# Side-chain substitutions in a minibinder against a prophage protein

The target is a prophage protein from Enterobacteriaceae.

Target sequence: MKRDVFEVITDAEHAIGYTNQALAVLDLWLDSMGIEDDTEANRIAAVHSLVHESLTWLKKATGINEE

Starting binder, the first reference: STEEEMNEARIQRFKGELETLKEAKQQKKKRKKEVKENPGSKFAQKRYEIAIENADGFEAVLELLLEDLIKMVGGDDPYVQEAAKEFEEIVKSD

Predicted complex (target, then binder):
């Protein structure tokens, strides 16, 4: 089934918005952790990095990085 | 100290999110211009609506981050006060 390219672009732009919010919430989570949480903080930081990579691919797909 | 290092990291993370908010505001401005240049384009109108939603949603999340930053580092910290001022300036820019 053929998808409308405009629909794909706008759906991806919605996803960019939610992905940015998720990265900010992960920052909030990291901010709440103390020194005793070192292992868990490293795990959360890894998730943050993976989500950030997904954001990069979304921006590429929508052409936002093209200025 | 370790506490000072953690507070510095908290402040730097918030500053990074301020840059993300600036980008969302720039995207909103770009889409508004595209609507004006392409009257009647449903695509341009939809992209502008999404850019508004994304900027507003992110701003709301950043209010939570700022509230948490104040709680954890202290509202009297000069770097926290500077960050709060920067946030306010970005928010009122259209």
């Amino acid at each position: 089934m053929k998808r409308d390219v405009f629909e794909v672009i706008t759906d991806a732009e919605h996803a960019i918005g939610y992905t940015n919010q998720a990265l900010a919430v992960l920052d909030l989570w990291l901010d709440s952790m103390g020194i005793e949480d070192d292992t868990e903080a490293n795990r959360i930081a890894a998730v943050h990095s993976l989500v950030h990579e997904s954001l990069t691919w979304l921006k590429k797909a929508t052409g936002i990085n093209e200025e | 100290s370790t506490e000072e290092e953690m507070n510095e990291a908290r402040i730097q993370r918030f500053k990074g999110e301020l840059e993300t908010l600036k980008e969302a505001k720039q995207q909103k401005k770009k889409r508004k211009k595209e609507v004006k240049e392409n009257p009647g384009s449903k695509f341009a109108q939809k992209r502008y609506e999404i850019a508004i939603e994304n900027a507003d949603g992110f701003e709301a999340v950043l209010e939570l981050l700022l509230e948490d930053l104040i709680k954890m580092v202290g509202g009297d910290d000069p770097y926290v006060q500077e960050a709060a001022k920067e946030f306010e300036e970005i928010v009122k820019s259209d």

Every structure and every change in binding described here is a computer prediction, not a measurement.

## Around target Glu13 and the edges of the site

What happens when binder Glu23 goes to Asn and Asn54 to Met?

Result: The mutant underperforms the reference by a wide margin in silico. In the reference, Glu23 forms a salt bridge with target Lys59, while Asn54 hydrogen-bonds to the backbone of target Glu13 and rests against target Gly17. Asn lacks the charge for that bridge and the Met side chain cannot donate that hydrogen bond, so either loss could matter. The mutant has no reliable modelled placement.

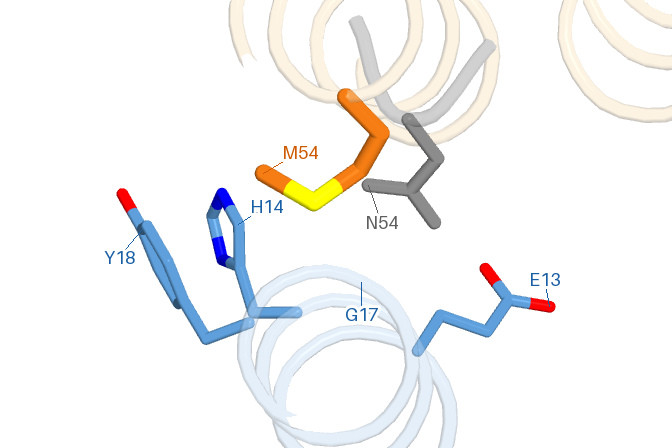
Asn54 to Met, with the old side chain in gray, the new one in orange and target Glu13, His14, Gly17 and Tyr18 in blue. These views use one predicted model apiece and draw its polar contacts as dashes; the discussion ignores those that don't recur across predictions.

How does Arg47 to Lys, on the binder's second helix, fare?

Result: Predicted binding falls sharply. Arg47 makes a salt bridge with target Glu13, and although Lys keeps the charge, the complex becomes uncertain. Arginine's longer reach and broad hydrogen-bonding tip may be what this position needs.

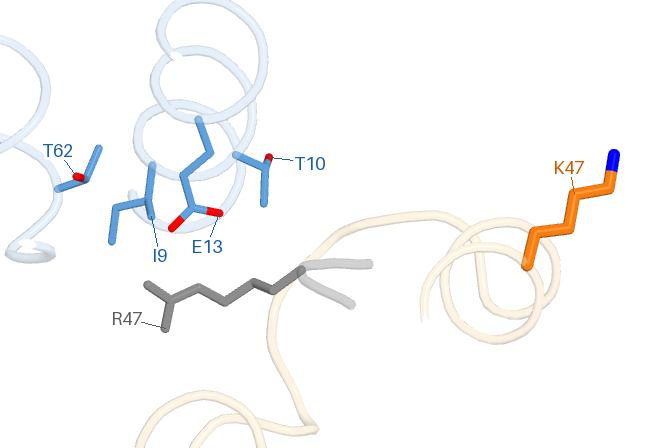
Arg47 to Lys, overlaid on the reference pose, with target Ile9, Thr10 and Glu13.

What about binder Ile50 to His, one turn along?

Result: This mutant badly underperforms in silico. Ile50 nestles among target Thr10, Glu13 and His14. A flat, polar ring probably fills that space less well than a branched hydrocarbon, though there is no dependable mutant structure to check.

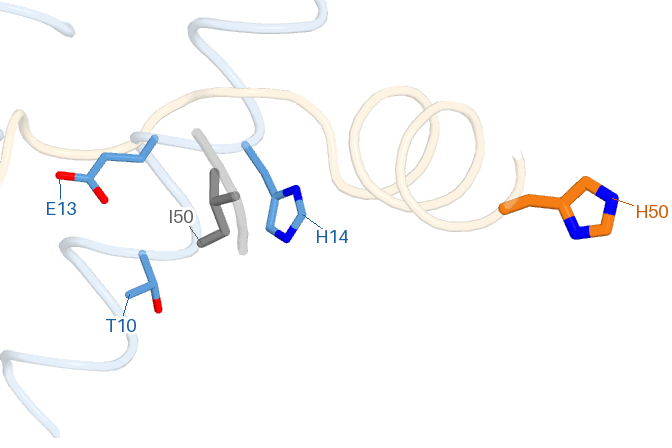
Ile50 to His, overlaid on the reference pose, with target Thr10, Glu13 and His14.

What comes of pairing binder Met6 to Trp with Arg47 to Asp?

Result: The pair ranks far below the reference. Met6, early in the first helix, lies against target loop residue Gly34, and Trp is much bulkier. Asp47 puts a negative charge where Arg paired with target Glu13. Repulsion is plausible, but the mutant's placement is unresolved and the two effects cannot be separated.

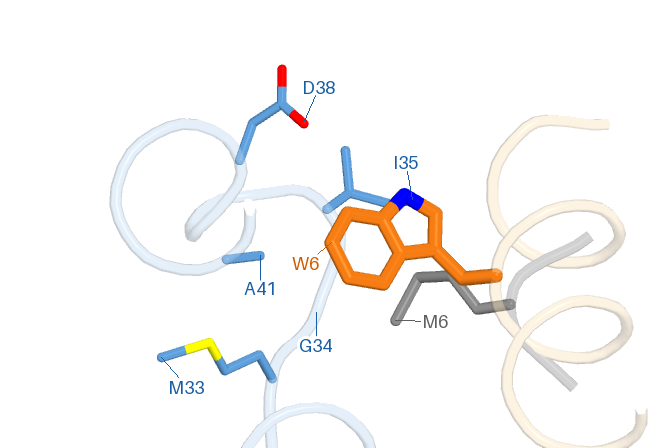
Met6 to Trp beside target Met33, Gly34 and Ile35.

What does Arg31 to Asn do on the binder's first helix?

Result: It underperforms heavily in silico. Arg31 supplies another salt bridge to target Glu13, which the short, neutral Asn cannot replace, and no clear binding mode emerges. That glutamate seems to need an arginine from each helix.

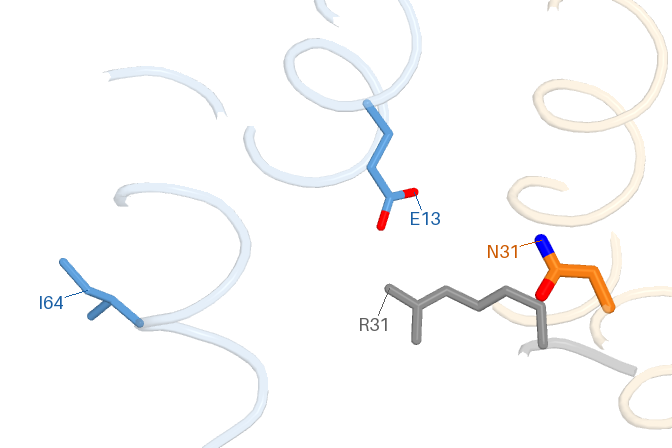
Arg31 to Asn with target Glu13 and Ile64.

How does binder Phe43 to Leu compare?

Result: The computed loss is large. Phe43 covers target Phe6, Ile9 and Thr10. Leu is also hydrophobic but may be too small for this patch, an inference that rests on the old contacts because the new ones are uncertain.

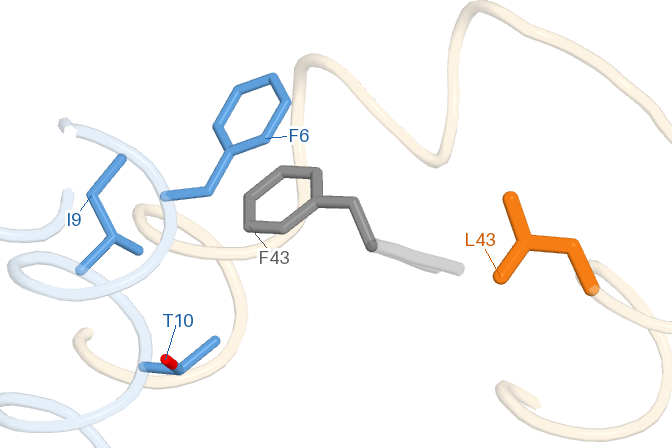
Phe43 to Leu, overlaid on the reference pose, with target Phe6, Ile9 and Thr10.

## Around target Asp27 and Asp31

What follows from binder Arg13 to Leu together with Glu53 to Thr?

Result: The mutant underperforms in silico. Arg13 lies along target Asp27 and Leu30 and forms a salt bridge with target Asp31. Leu touches both aspartates but cannot pair with their charges. Thr53 gives up Glu53's faint contact with target His14 and Tyr18. Binder Arg10 also loses its hydrogen bond to the target Asp31 backbone, and binder Thr2 leaves target Ile35.

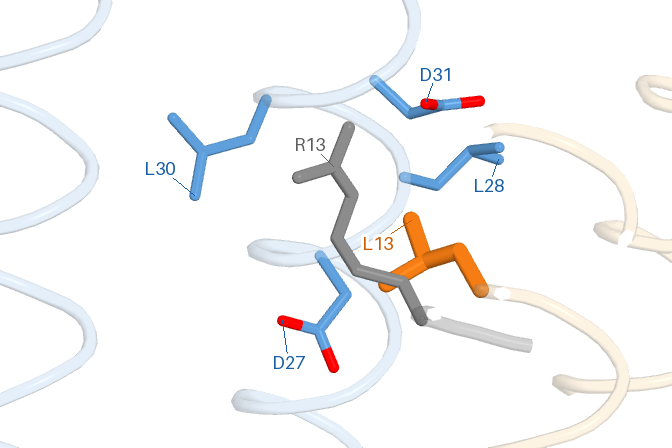
Arg13 to Leu with target Asp27, Leu28, Leu30 and Asp31.

And binder Arg13 to Phe with Lys30 to Asn?

Result: Modelled binding is much poorer than the reference's. Phe13 only grazes target Asp27 and Asp31, with no salt bridge, and Asn30 loses a marginal contact with target Glu67. Binder Lys46 gains target Phe6, but binder Thr2 and Thr20 part from target Ile35 and Asn20. An aromatic ring may suit this acidic patch poorly, though either substitution could contribute.

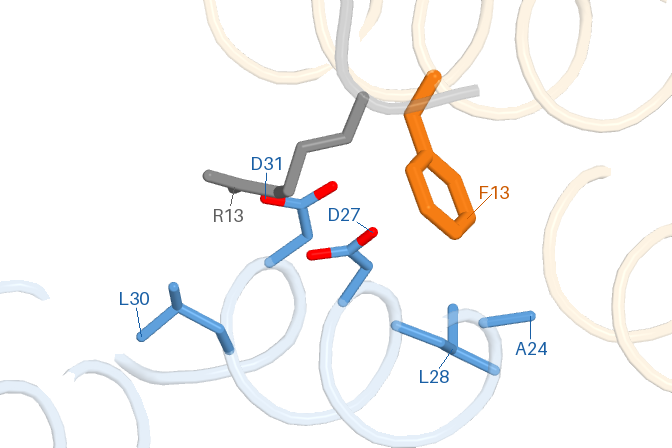
Arg13 to Phe with target Ala24, Asp27, Leu30 and Asp31.

Where do binder Lys30 to Gly and Met72 to Phe lead?

Result: Together they underperform severely in silico, leaving no trustworthy complex. Lys30 only brushes target Glu67 in the reference, but Gly could destabilize the binder's first helix. Met72 sits against target Asp31 and Ser32, where a rigid ring might not fit.

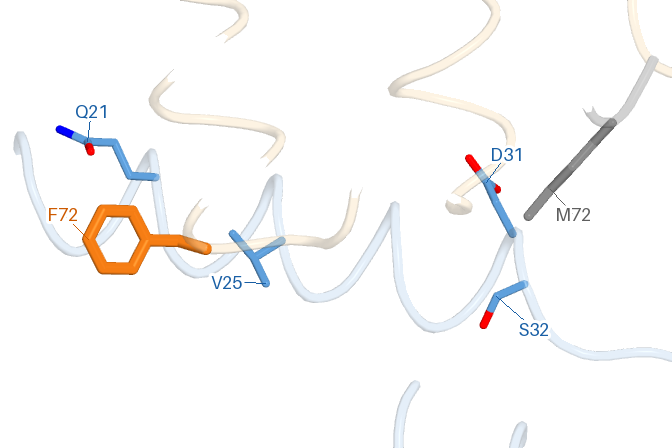
Met72 to Phe, overlaid on the reference pose, with target Asp31 and Ser32.

What does binder Met72 to Glu do alone?

Result: It outperforms in silico and becomes the reference. Glu72 lets go of target Ser32 and only skims target Asp31, while the distant binder Lys46 gains contact with target Phe6. The contacts do not readily explain why an acid near an acid is favored.

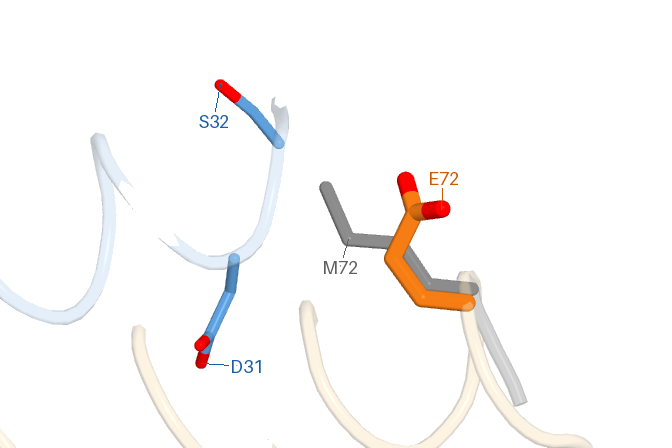
Met72 to Glu with target Asp31 and Ser32.

## Along the target helix, from Phe6 to Asp31

How does binder Lys46 to Leu fare?

Result: The mutant underperforms the new reference in silico. Lys46 touches target Phe6 and Thr10, whereas Leu keeps only Thr10. Lysine's longer chain may help it span the two.

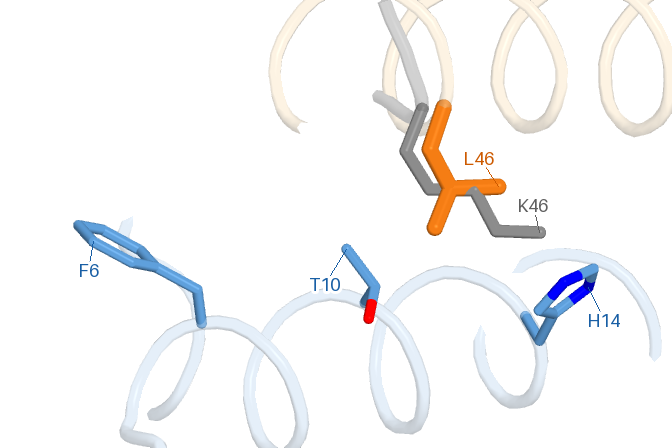
Lys46 to Leu with target Phe6, Thr10 and His14.

What about binder Arg13 to Gln?

Result: Predicted binding drops steeply. Gln hydrogen-bonds to target Asp27 and touches target Leu28 and Asp31, but the salt bridge is gone. Binder Arg10 loses its backbone hydrogen bond, Glu23 its bridge to target Lys59 and Thr2 its contact with target Ile35. A new hydrogen bond from binder Glu53 to target His14 does not compensate. Alongside the Leu and Phe mutants, this suggests that position 13 needs positive charge.

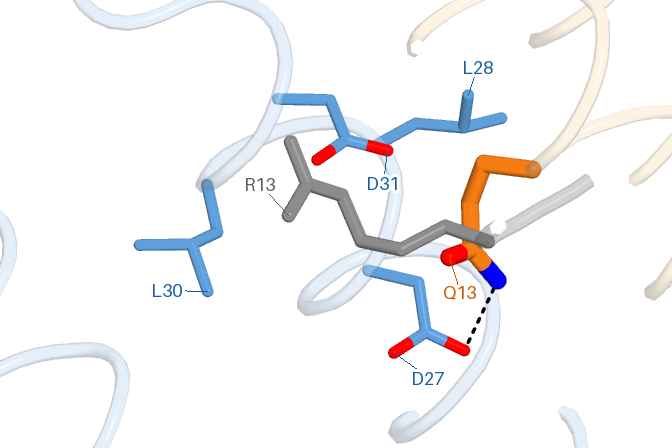
Arg13 to Gln with target Asp27, Leu28, Leu30 and Asp31.

What happens with Leu65 to Met on the binder's second helix?

Result: This mutant outperforms in silico, so Met65 joins Glu72 in the reference. Both side chains lie against target Asp27 and Leu28. Flexible, unbranched Met may settle there more comfortably, but the unchanged partners leave the reason open.

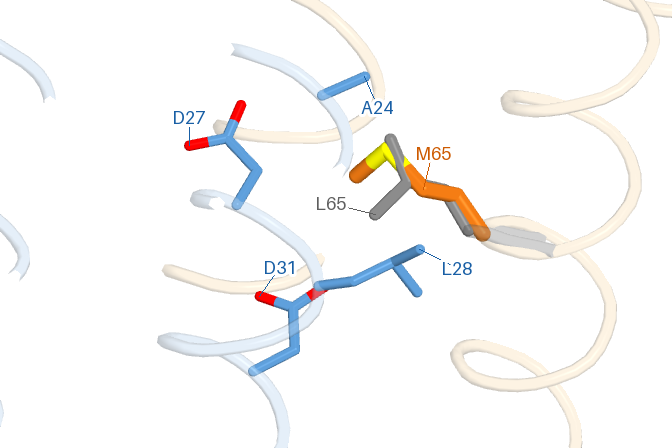
Leu65 to Met with target Ala24, Asp27, Leu28 and Asp31.

How do binder Arg10 to Tyr and Asn54 to Ser perform together?

Result: They fall far short of the reference in silico. Tyr10 still touches target Asp31 but loses the hydrogen bond to its backbone. The shorter Ser54 hardly reaches target Glu13, Gly17 and Gln21, and also loses its backbone bond. Binder Met6 and Arg13 slip from target Gly34 and Leu30, while binder Glu53 gains a hydrogen bond to target Tyr18. Either missing backbone bond could contribute to the decline.

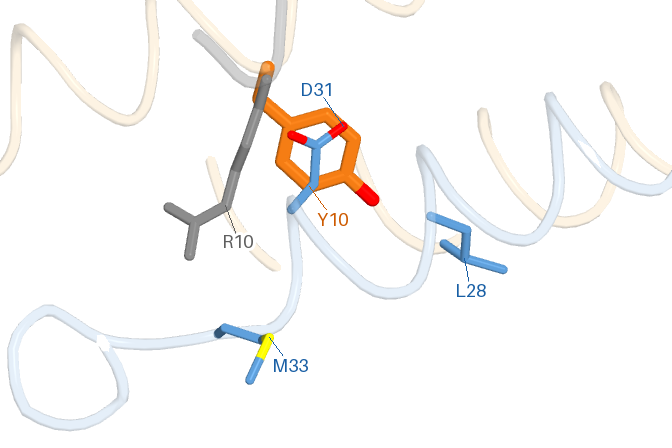
Arg10 to Tyr with target Leu28, Asp31 and Met33.

What is the effect of binder Arg47 to Val?

Result: It greatly underperforms in silico. Short, nonpolar Val cannot form the bridge to target Glu13, and the binder finds no convincing placement. With Lys and Asp also disfavored, both the charge and the shape of arginine appear to count.

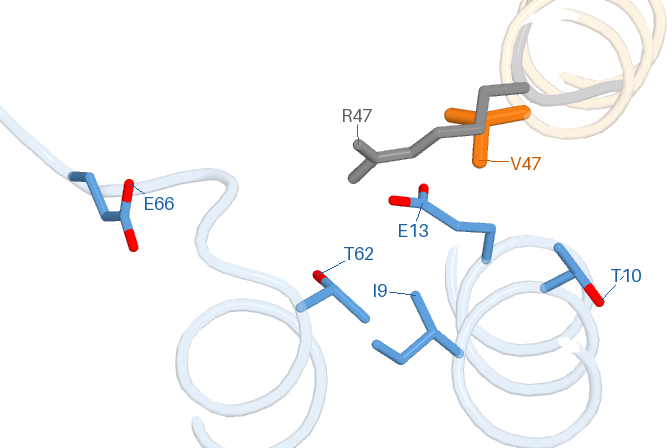
Arg47 to Val with target Ile9, Thr10 and Glu13.

## Facing target Gln21 to Leu28

What does binder Asp68 to Val do?

Result: Computed binding is much weaker. Asp68 rests against target Leu28, which might seem a good partner for Val, yet the mutant complex is poorly defined. Val branches close to the backbone, which may strain the helix or crowd the contact.

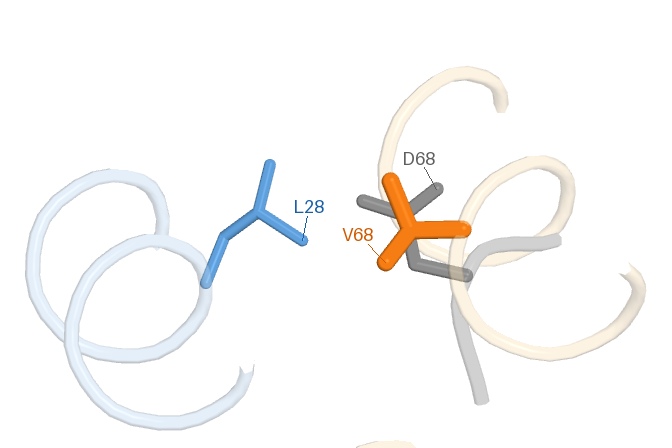
Asp68 to Val beside target Leu28.

And binder Phe58 to Leu with Asp68 to Asn?

Result: The pair outperforms in silico, and both substitutions enter the reference. Phe58 spans target Asn20, Gln21 and Ala24, while Leu keeps only Gln21. Asn68 retains Asp's shape and its contact with target Leu28, without the charge. Binder Glu17 gains contact with target Asp27, and binder Val61 with target Val25. A smaller residue at 58 may let the helices settle, or a neutral one at 68 may suit the acidic surface, but neither is tested alone.

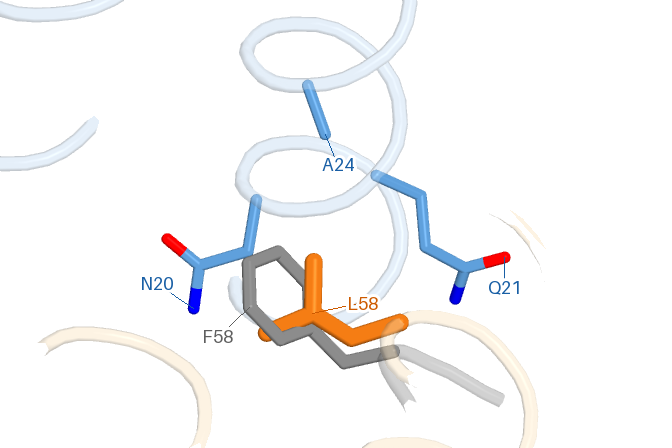
Phe58 to Leu with target Asn20, Gln21 and Ala24.

## The whole interface

The best design carries Phe58 to Leu, Leu65 to Met, Asp68 to Asn and Met72 to Glu. It far outperforms the start in silico, and its interface is predicted with confidence.

Final sequence: STEEEMNEARIQRFKGELETLKEAKQQKKKRKKEVKENPGSKFAQKRYEIAIENADGLEAVLELMLENLIKEVGGDDPYVQEAAKEFEEIVKSD

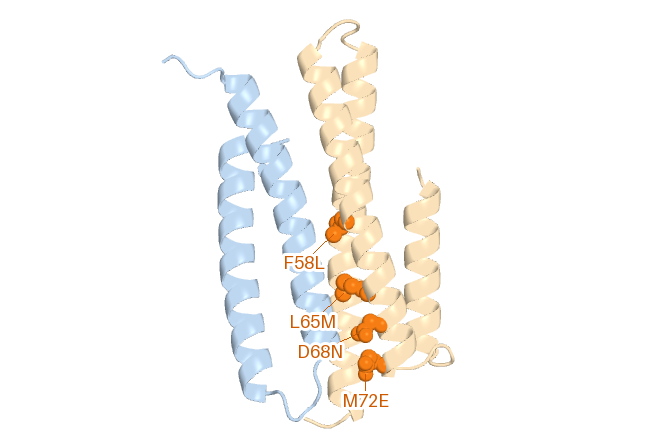
The final complex, with the target in pale blue, the binder in pale orange and the substituted side chains as orange spheres.

The predictions favor a binder that meets this target's acids with arginine: Arg31 and Arg47 at target Glu13 and Glu67, and Arg13 at target Asp31. They also favor keeping binder Arg10 and Asn54, which hydrogen-bond to the target backbone, although that evidence comes only from double mutants.

Near target Phe6 and Thr10, the preferred binder residues are aromatic Phe43, long Lys46 and branched Ile50. Along target Gln21 to Leu28, the predictions favor flexible Met65 and the combination of Leu58 with polar Asn68, with Glu preferred to Met at nearby position 72.

The changes to avoid, by these predictions, are replacing the salt-bridging arginines (even with Lys at 47), shrinking Phe43 or Lys46 to Leu, and putting His at 50 or Val at 68.